# Fitting a nanobody to a DUF732 domain-containing protein

How does a binder grip a surface that is partly oily and partly charged? This largely helical site on a DUF732 domain-containing protein from Geodermatophilaceae sets phenylalanine, methionine and leucine among threonines, glutamates and basic residues. A binder has to cover the nonpolar surface without leaving polar groups cut off from both water and a partner.

Target sequence: MAACGGEADEEAVQTAPAAEPAEPTEPYDVYLEEMDSAGLTPEVKPDEAVSVAGNTCDNTLPEMREFLTTMQTLYTGTEYDHFLEGRAYFIDAYCPNIRVVYDAATEAVAGVIVPPAGS

Starting nanobody: QVQLVESGGGLVQAGGSLRLSCAASGRTSGEDITAWFRQAPGKEREFVAAVFRNGFIFYADSVKGRFTISRDNAKNTVFLQMNSLKPEDTAVYYCAALVFVEEDGKFTVRVYWGQGTQVTVSS

Here is the predicted structure of the unmutated complex.
């Protein structure tokens, strides 16, 4: 982190935790920055991130298709589109190598017709 | 052709518990996911909880920690244990079976709904 020039007033034991880098280095913080820049509310909470990554980062294409089709059924309207964008940021932060599988699954699901509720 | 029958709804005081059941019949090997939804008067239906074929479980944020979904494959029944109930949980609860179908190269989902069971939580 930054040098301590001028820390003399420190008095203190500084050890200051305030010396964090300008760019986030933890995957969750990278995810949050992307969500904030896109105007989206993070769907994955901090205490869920490791579990969600463990579930998502191992998916094969068929598993990802099933997951996304299910989410398309569970969410309505723009909720699904926001979910898709947000999950892409999460994958980019935690396991970017899976993004190609995610994109392929997203495209495979794009034409799926989900029946309306209540039938 | 899947038919679903919910049961277990009723009236309960806030803080209480109910256990809903969703019994499926006519089910084929293609039925992979069972979910619970709820709809309060004047509101849109909202998702509550789902259990995937592989055992993965997903909850809406509003019920995490209070509701537990589980499945008894031998009886083709999915349960929703609802604890610490609040007046805001008052709704008709529906179970749904999501069945994946491939038709002419397209991957689609058919959703089969139960008739619903009323849950009313009084303060």

Nothing here comes from an assay: structures and outcomes alike are computed. Residues are numbered sequentially along each chain, with no antibody numbering scheme.

In the starting model, the binder's CDR2 places F52 against target F67 and T70, F56 against target N55, and F58 against target M71. CDR1 meets target T70, while CDR3 lies along target E66, T69, T70 and T73. The framework covers target L74, A117 and G118 and forms salt bridges with target K45 and E48. Each variant is made from the best binder so far, the working design, and compared with it.

## F52A

Does F52A undermine what the working design already does well?

Prediction: Yes, it undermines it. Binder F52 rests on target F67 and T70, and with alanine there the model finds no reliable pose. A methyl group probably cannot fill the space the ring leaves. The working design keeps F52.

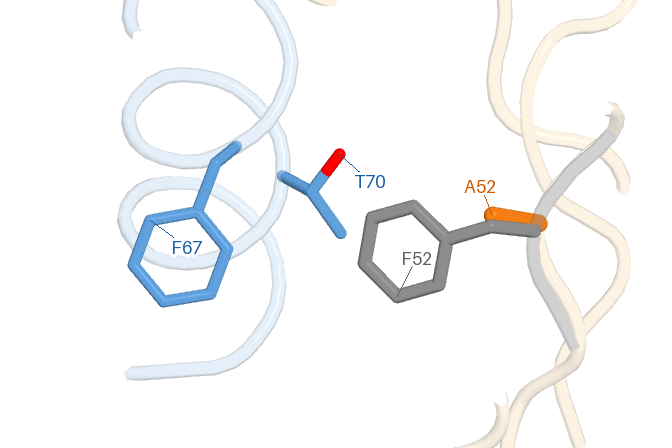
F52A is overlaid on the earlier pose, with the old side chain gray, the new one orange, and target F67 and T70 blue. These views use one predicted model apiece and draw its polar contacts as dashes; the text counts only contacts that most of the models share.

## V109W/V111M

Would V109W/V111M make this a worse binder or a better one?

Prediction: Worse. In CDR3, binder V109 touches target T69, while V111 only grazes target T73 and P115. The variant cannot be placed with confidence. The larger side chains may crowd the interface, though their effects cannot be separated. Neither is kept.

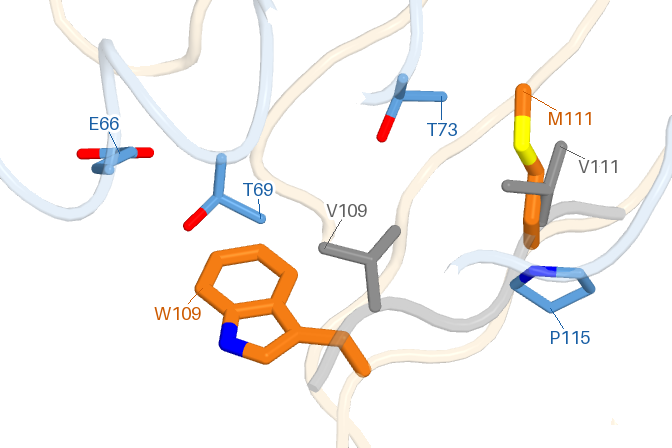
V109W/V111M is overlaid on the earlier pose beside target E66, T69, T73 and P115.

## F52W/F58T/V109M

Could you say whether F52W/F58T/V109M is a favorable change?

Prediction: No, it is unfavorable. The variant enlarges the ring against target F67 and T70, puts a small polar residue where a ring meets target M71, and lengthens the side chain at target T69. No dependable pose emerges to show which change matters, and the starting sequence stays.

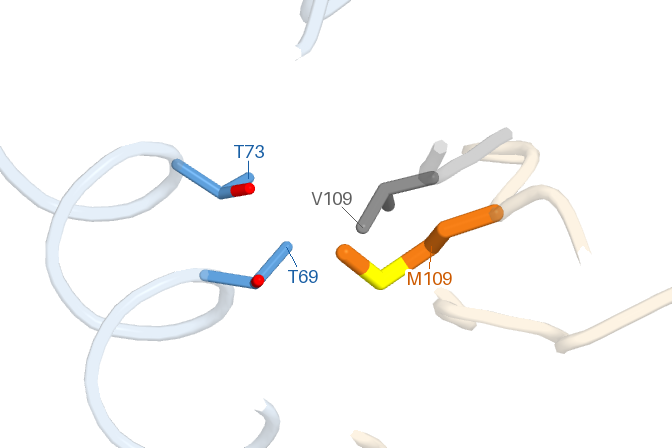
V109M is overlaid on the earlier pose near target T69 and T73.

## F56Y/L98G

What does F56Y/L98G do to affinity for the target?

Prediction: It lowers it. Binder F56 lies against target N55, and binder L98 against target T70 and T73; the variant's contacts are uncertain. Glycine removes a side chain and may loosen CDR3, but the added tyrosine hydroxyl could also contribute. Both substitutions are dropped.

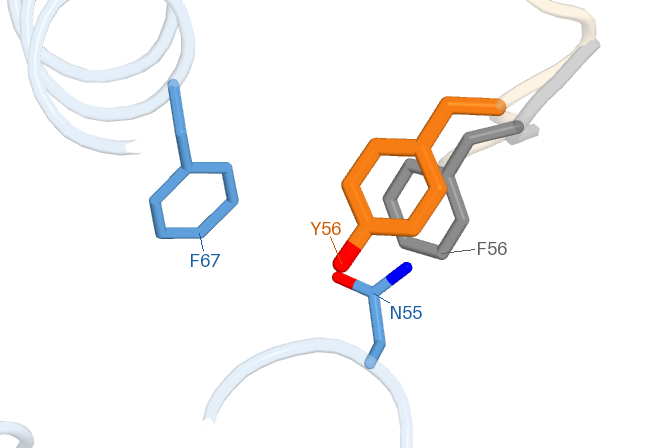
F56Y is overlaid on the earlier pose near target N55 and F67.

## F100D

Is F100D an improvement on the working design?

Prediction: No, it is a step backward. Binder F100 covers target E66 and T69, and the aspartate variant has no settled pose. It likely suffers both from losing the ring and from bringing a negative charge near a glutamate. F100 stays.

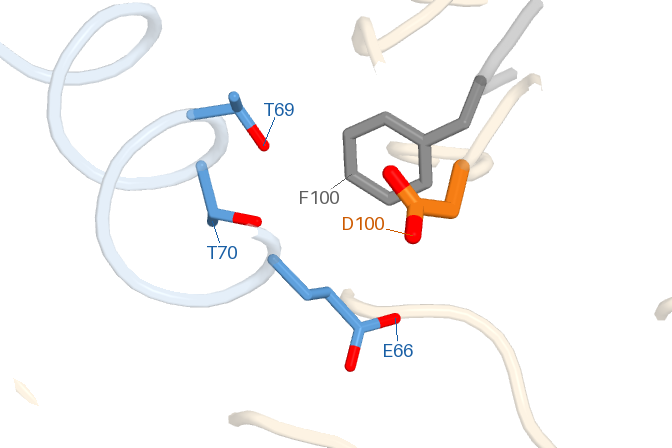
F100D is shown with target E66, T69 and T70.

## I33V/K106D

Up, down or flat: where does binding go after I33V/K106D?

Prediction: Up. In CDR1, binder V33 keeps the contact with target T70 despite being a carbon smaller. Position 106 in CDR3 reverses charge but has no steady target contact before or after.

The interface shifts around them. Binder A50 now reaches target L74, and binder F52 adds target M71 and L74. Meanwhile, binder K64 loses its salt bridge to target E48, and binder L98 and F100 leave target T70 and T69, respectively. The smaller valine may let CDR2 settle onto the hydrophobic patch, but neither substitution is tested alone. Both enter the working design.

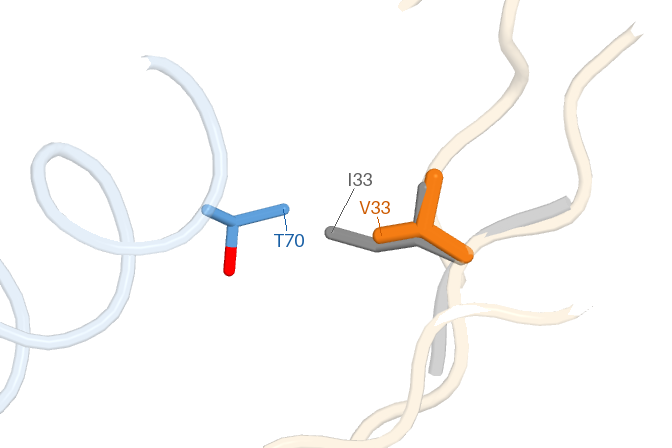
I33V is shown beside target T70, with the old binder overlaid on the new pose.

## N54Q/F58Y/L98V

Does N54Q/F58Y/L98V undermine the working design's hold on the target?

Prediction: Yes, severely. In the working design, binder N54 brushes target N55, binder F58 nestles among target F67, M71 and F83, and binder L98 meets target T73 and L74. The variant lacks a trustworthy pose. A hydroxyl in oily surroundings or a shorter reach at position 98 could be costly. All three are discarded.

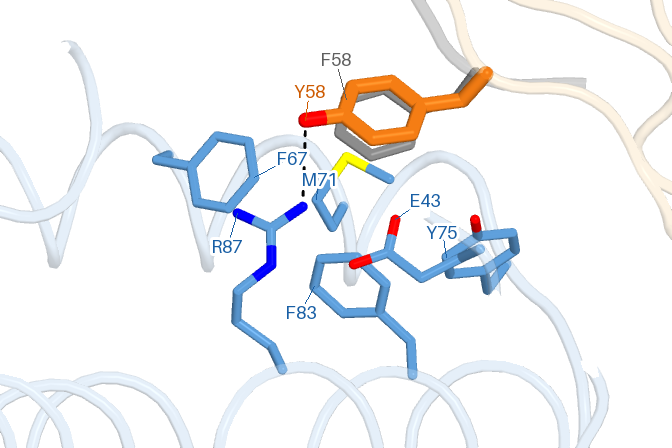
F58Y is shown among target E43, F67, M71, Y75, F83 and R87.

## F107D/V109T

Suppose we make F107D/V109T: is binding worse or better?

Prediction: Far worse. Binder F107 leans on target R65 and binder V109 on target T69, and the variant cannot be positioned reliably. Aspartate near arginine may look attractive, and threonine has nearly the shape of valine. Yet both replace nonpolar surface with groups that prefer water, which may explain the loss. Neither is carried forward.

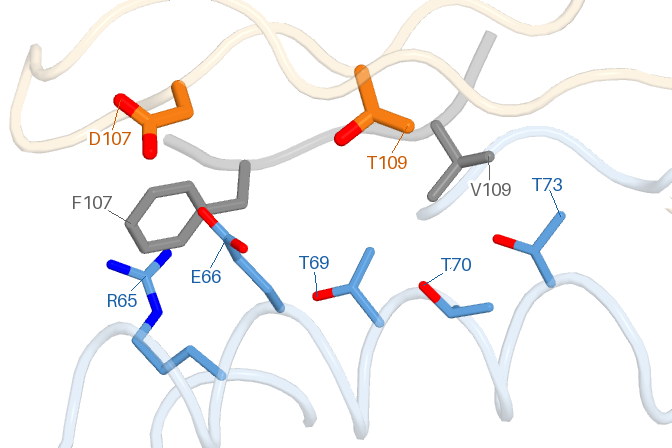
F107D/V109T is shown with target R65, E66, T69, T70 and T73.

## N54T/F56I

Would you call N54T/F56I favorable for binding?

Prediction: No, unfavorable. Binder position 54 only skims target N55 either way. Binder F56 spans target V52, N55 and F67, whereas isoleucine retains just N55, and binder F52 also loses target L74. Reduced coverage is a plausible cause, although N54T may share responsibility. The working design is unchanged.

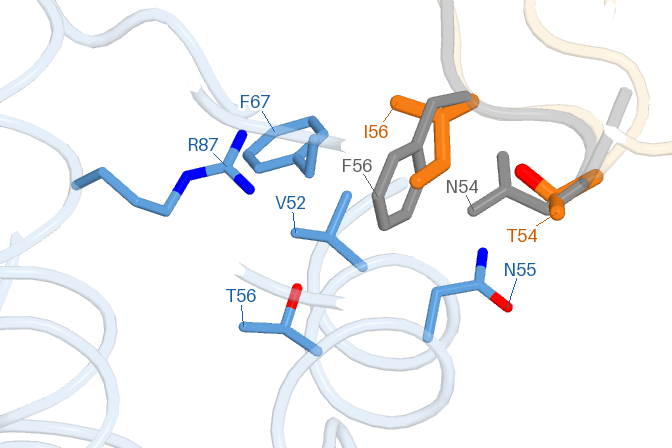
N54T/F56I is shown with target V52, N55, T56, F67 and R87.

## E102Y/T108S/V109I

What happens to affinity with E102Y/T108S/V109I?

Prediction: It rises sharply. Binder E102 has no stable partner on the target, but tyrosine both lies against target E66 and hydrogen-bonds to it, while binder F100 loses its contact there. Binder I109 keeps valine's contact with target T69 and extends to T70. Position 108 makes no lasting contact in either form.

Replacing an acid with a hydrogen-bond donor plausibly suits the target glutamate, and isoleucine adds reach while keeping valine's branching. The gain belongs to the three substitutions together, and all join the working design.

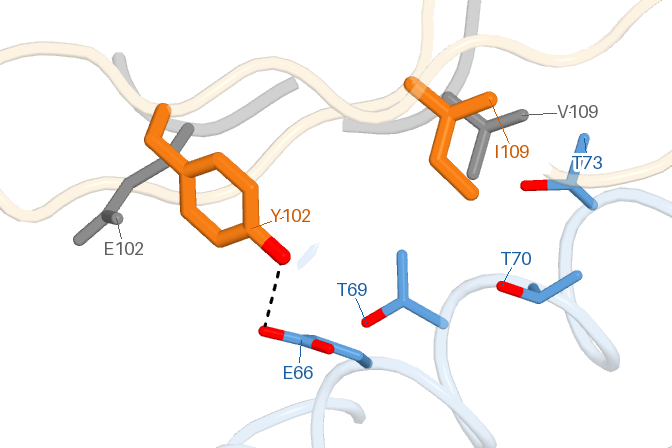
E102Y and V109I are shown with target E66, T69, T70 and T73.

## F58Y/Y102V

Does F58Y/Y102V improve on the working design?

Prediction: No, it is a long step backward. Binder Y58 keeps target F67 and M71 but loses F83, and binder V102 gives up both the hydrogen bond and the packing at target E66. This fits a useful role for Y102, though F58Y also appears in an earlier losing variant. Neither is adopted.

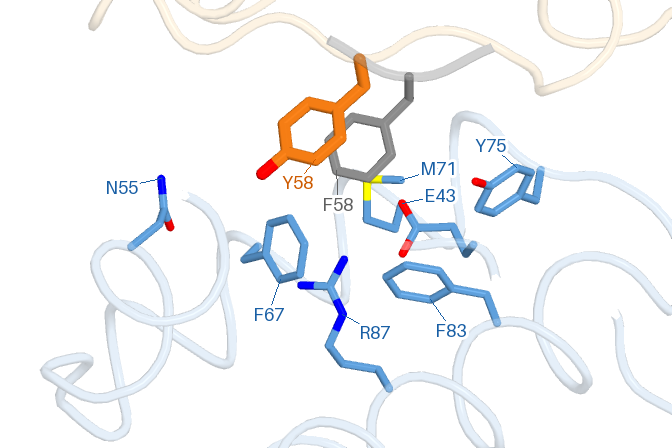
F58Y is shown with target E43, N55, F67, M71, Y75, F83 and R87.

## F58V

Is binding up, down or flat after F58V?

Prediction: Up. Where the ring touches target F67, M71 and F83, valine touches only M71. Binder A50 also loses target L74, and binder F52 loses target M71. In exchange, binder V33 picks up target T70 again, binder D61 forms a salt bridge with target K45, and binder K64 hydrogen-bonds to the backbone of target E43.

The contacts at position 58 alone do not explain the gain. Perhaps a smaller nonpolar side chain lets the nearby framework sit better against the target loop. V58 enters the working design.

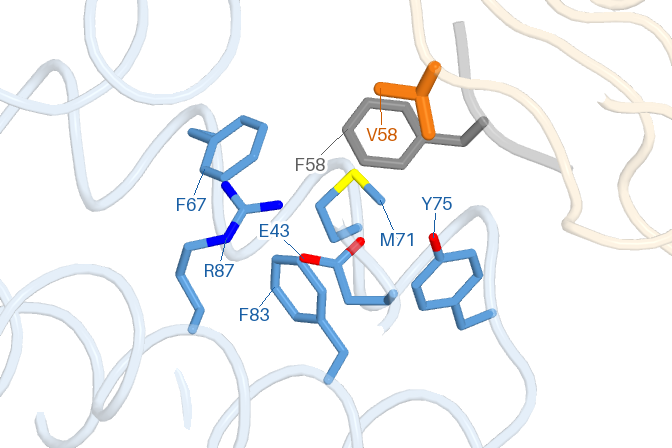
F58V is shown among target E43, F67, M71, Y75, F83 and R87.

## V58D/Y102F

Does V58D/Y102F undercut what the working design does well?

Prediction: Yes, badly. Aspartate puts a charge where binder V58 meets target M71, and phenylalanine lacks the hydroxyl that binder Y102 can offer target E66. Either could hurt, and there is no convincing pose to distinguish them. V58 and Y102 stay.

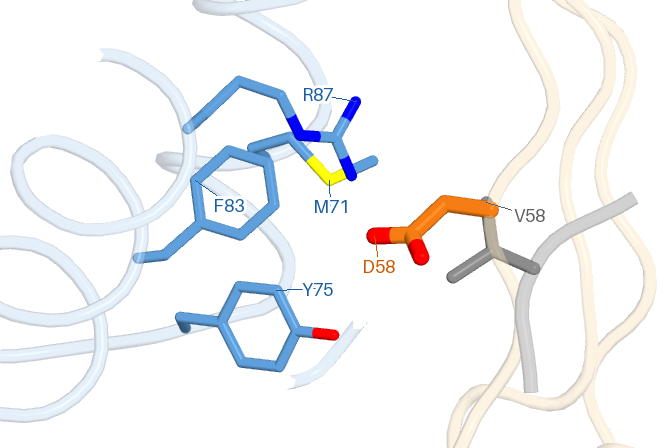
V58D is shown with target M71, Y75, F83 and R87.

## F56L/F100Y/F107W

Would the nanobody bind worse or better with F56L/F100Y/F107W?

Prediction: Far worse. Binder L56 keeps target F67 but loses V52 and N55. Binder F100 is back against target E66 in the working design; tyrosine preserves that contact and adds a hydrogen bond to target T70. Binder W107 adds target R65 to phenylalanine's contacts with target E66 and T69.

Elsewhere, binder N54 loses a hydrogen bond to target N55, binder D61 its salt bridge to target K45, and binder K64 its contact with target E48. Losses along CDR2 and the framework seem to outweigh the new CDR3 contacts. The variant is set aside.

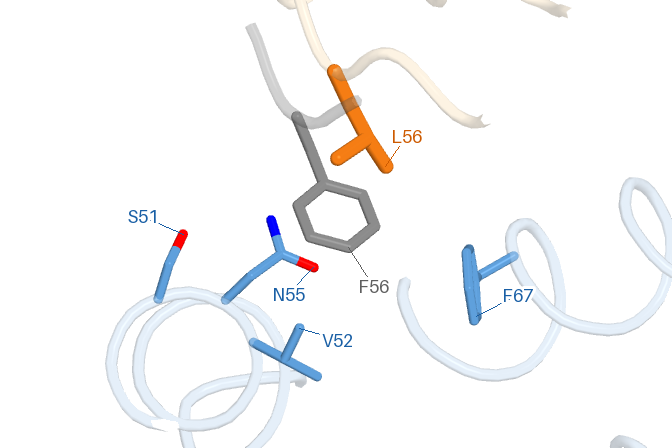
F56L is shown with target S51, V52, N55 and F67.

## F100I/I109W

Is F100I/I109W a favorable change for binding?

Prediction: No, it is strongly unfavorable. Binder F100 lies on target E66 and binder I109 on target T69 and T70, while the variant's placement is unresolved. Tryptophan may again be too bulky at position 109, but the missing ring at 100 could matter too. Neither is kept.

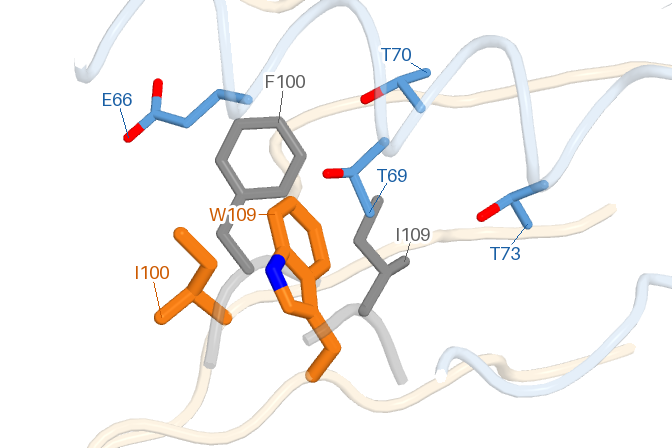
F100I/I109W is overlaid on the earlier pose beside target E66, T69, T70 and T73.

## What this target wants from a binder

The best design carries I33V/F58V/E102Y/K106D/T108S/V109I. It is predicted to bind far better than the start, and its interface is modelled with confidence.

Final sequence: QVQLVESGGGLVQAGGSLRLSCAASGRTSGEDVTAWFRQAPGKEREFVAAVFRNGFIVYADSVKGRFTISRDNAKNTVFLQMNSLKPEDTAVYYCAALVFVYEDGDFSIRVYWGQGTQVTVSS

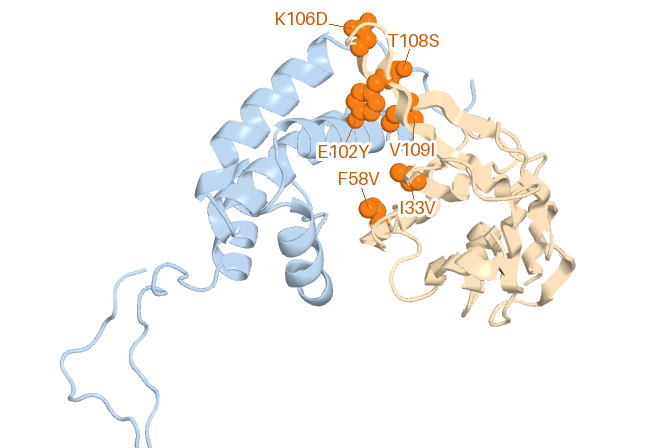
The final complex shows the target in pale blue and the binder in pale orange, with side chains that differ from the start as orange spheres.

In CDR2, the predictions favor phenylalanine at 52 and 56, covering target V52, N55, F67 and T70, and a compact nonpolar valine at 58 against target M71. Binder N54 adds a hydrogen bond to target N55. In the framework, F37 and F47 cover target L74, while D61 and K64 pair with the opposite charges of target K45 and E48.

Around target E66, they favor aromatic CDR3 residues: F100, F107 and a hydrogen-bonding Y102. Along target T69, T70 and T73, they favor the moderately sized aliphatic side chains of binder V33, L98 and I109.

They disfavor aspartate at binder positions 58, 100 and 107, tyrosine at 58, tryptophan at 109, and shrinking 52, 56 or 98. Only F52A, F100D and F58V are tested alone, so the other preferences are inferred from combined changes and modelled contacts. Overall, the predictions favor side chains that let the loops and framework meet the target together, even when that means fewer contacts at one position.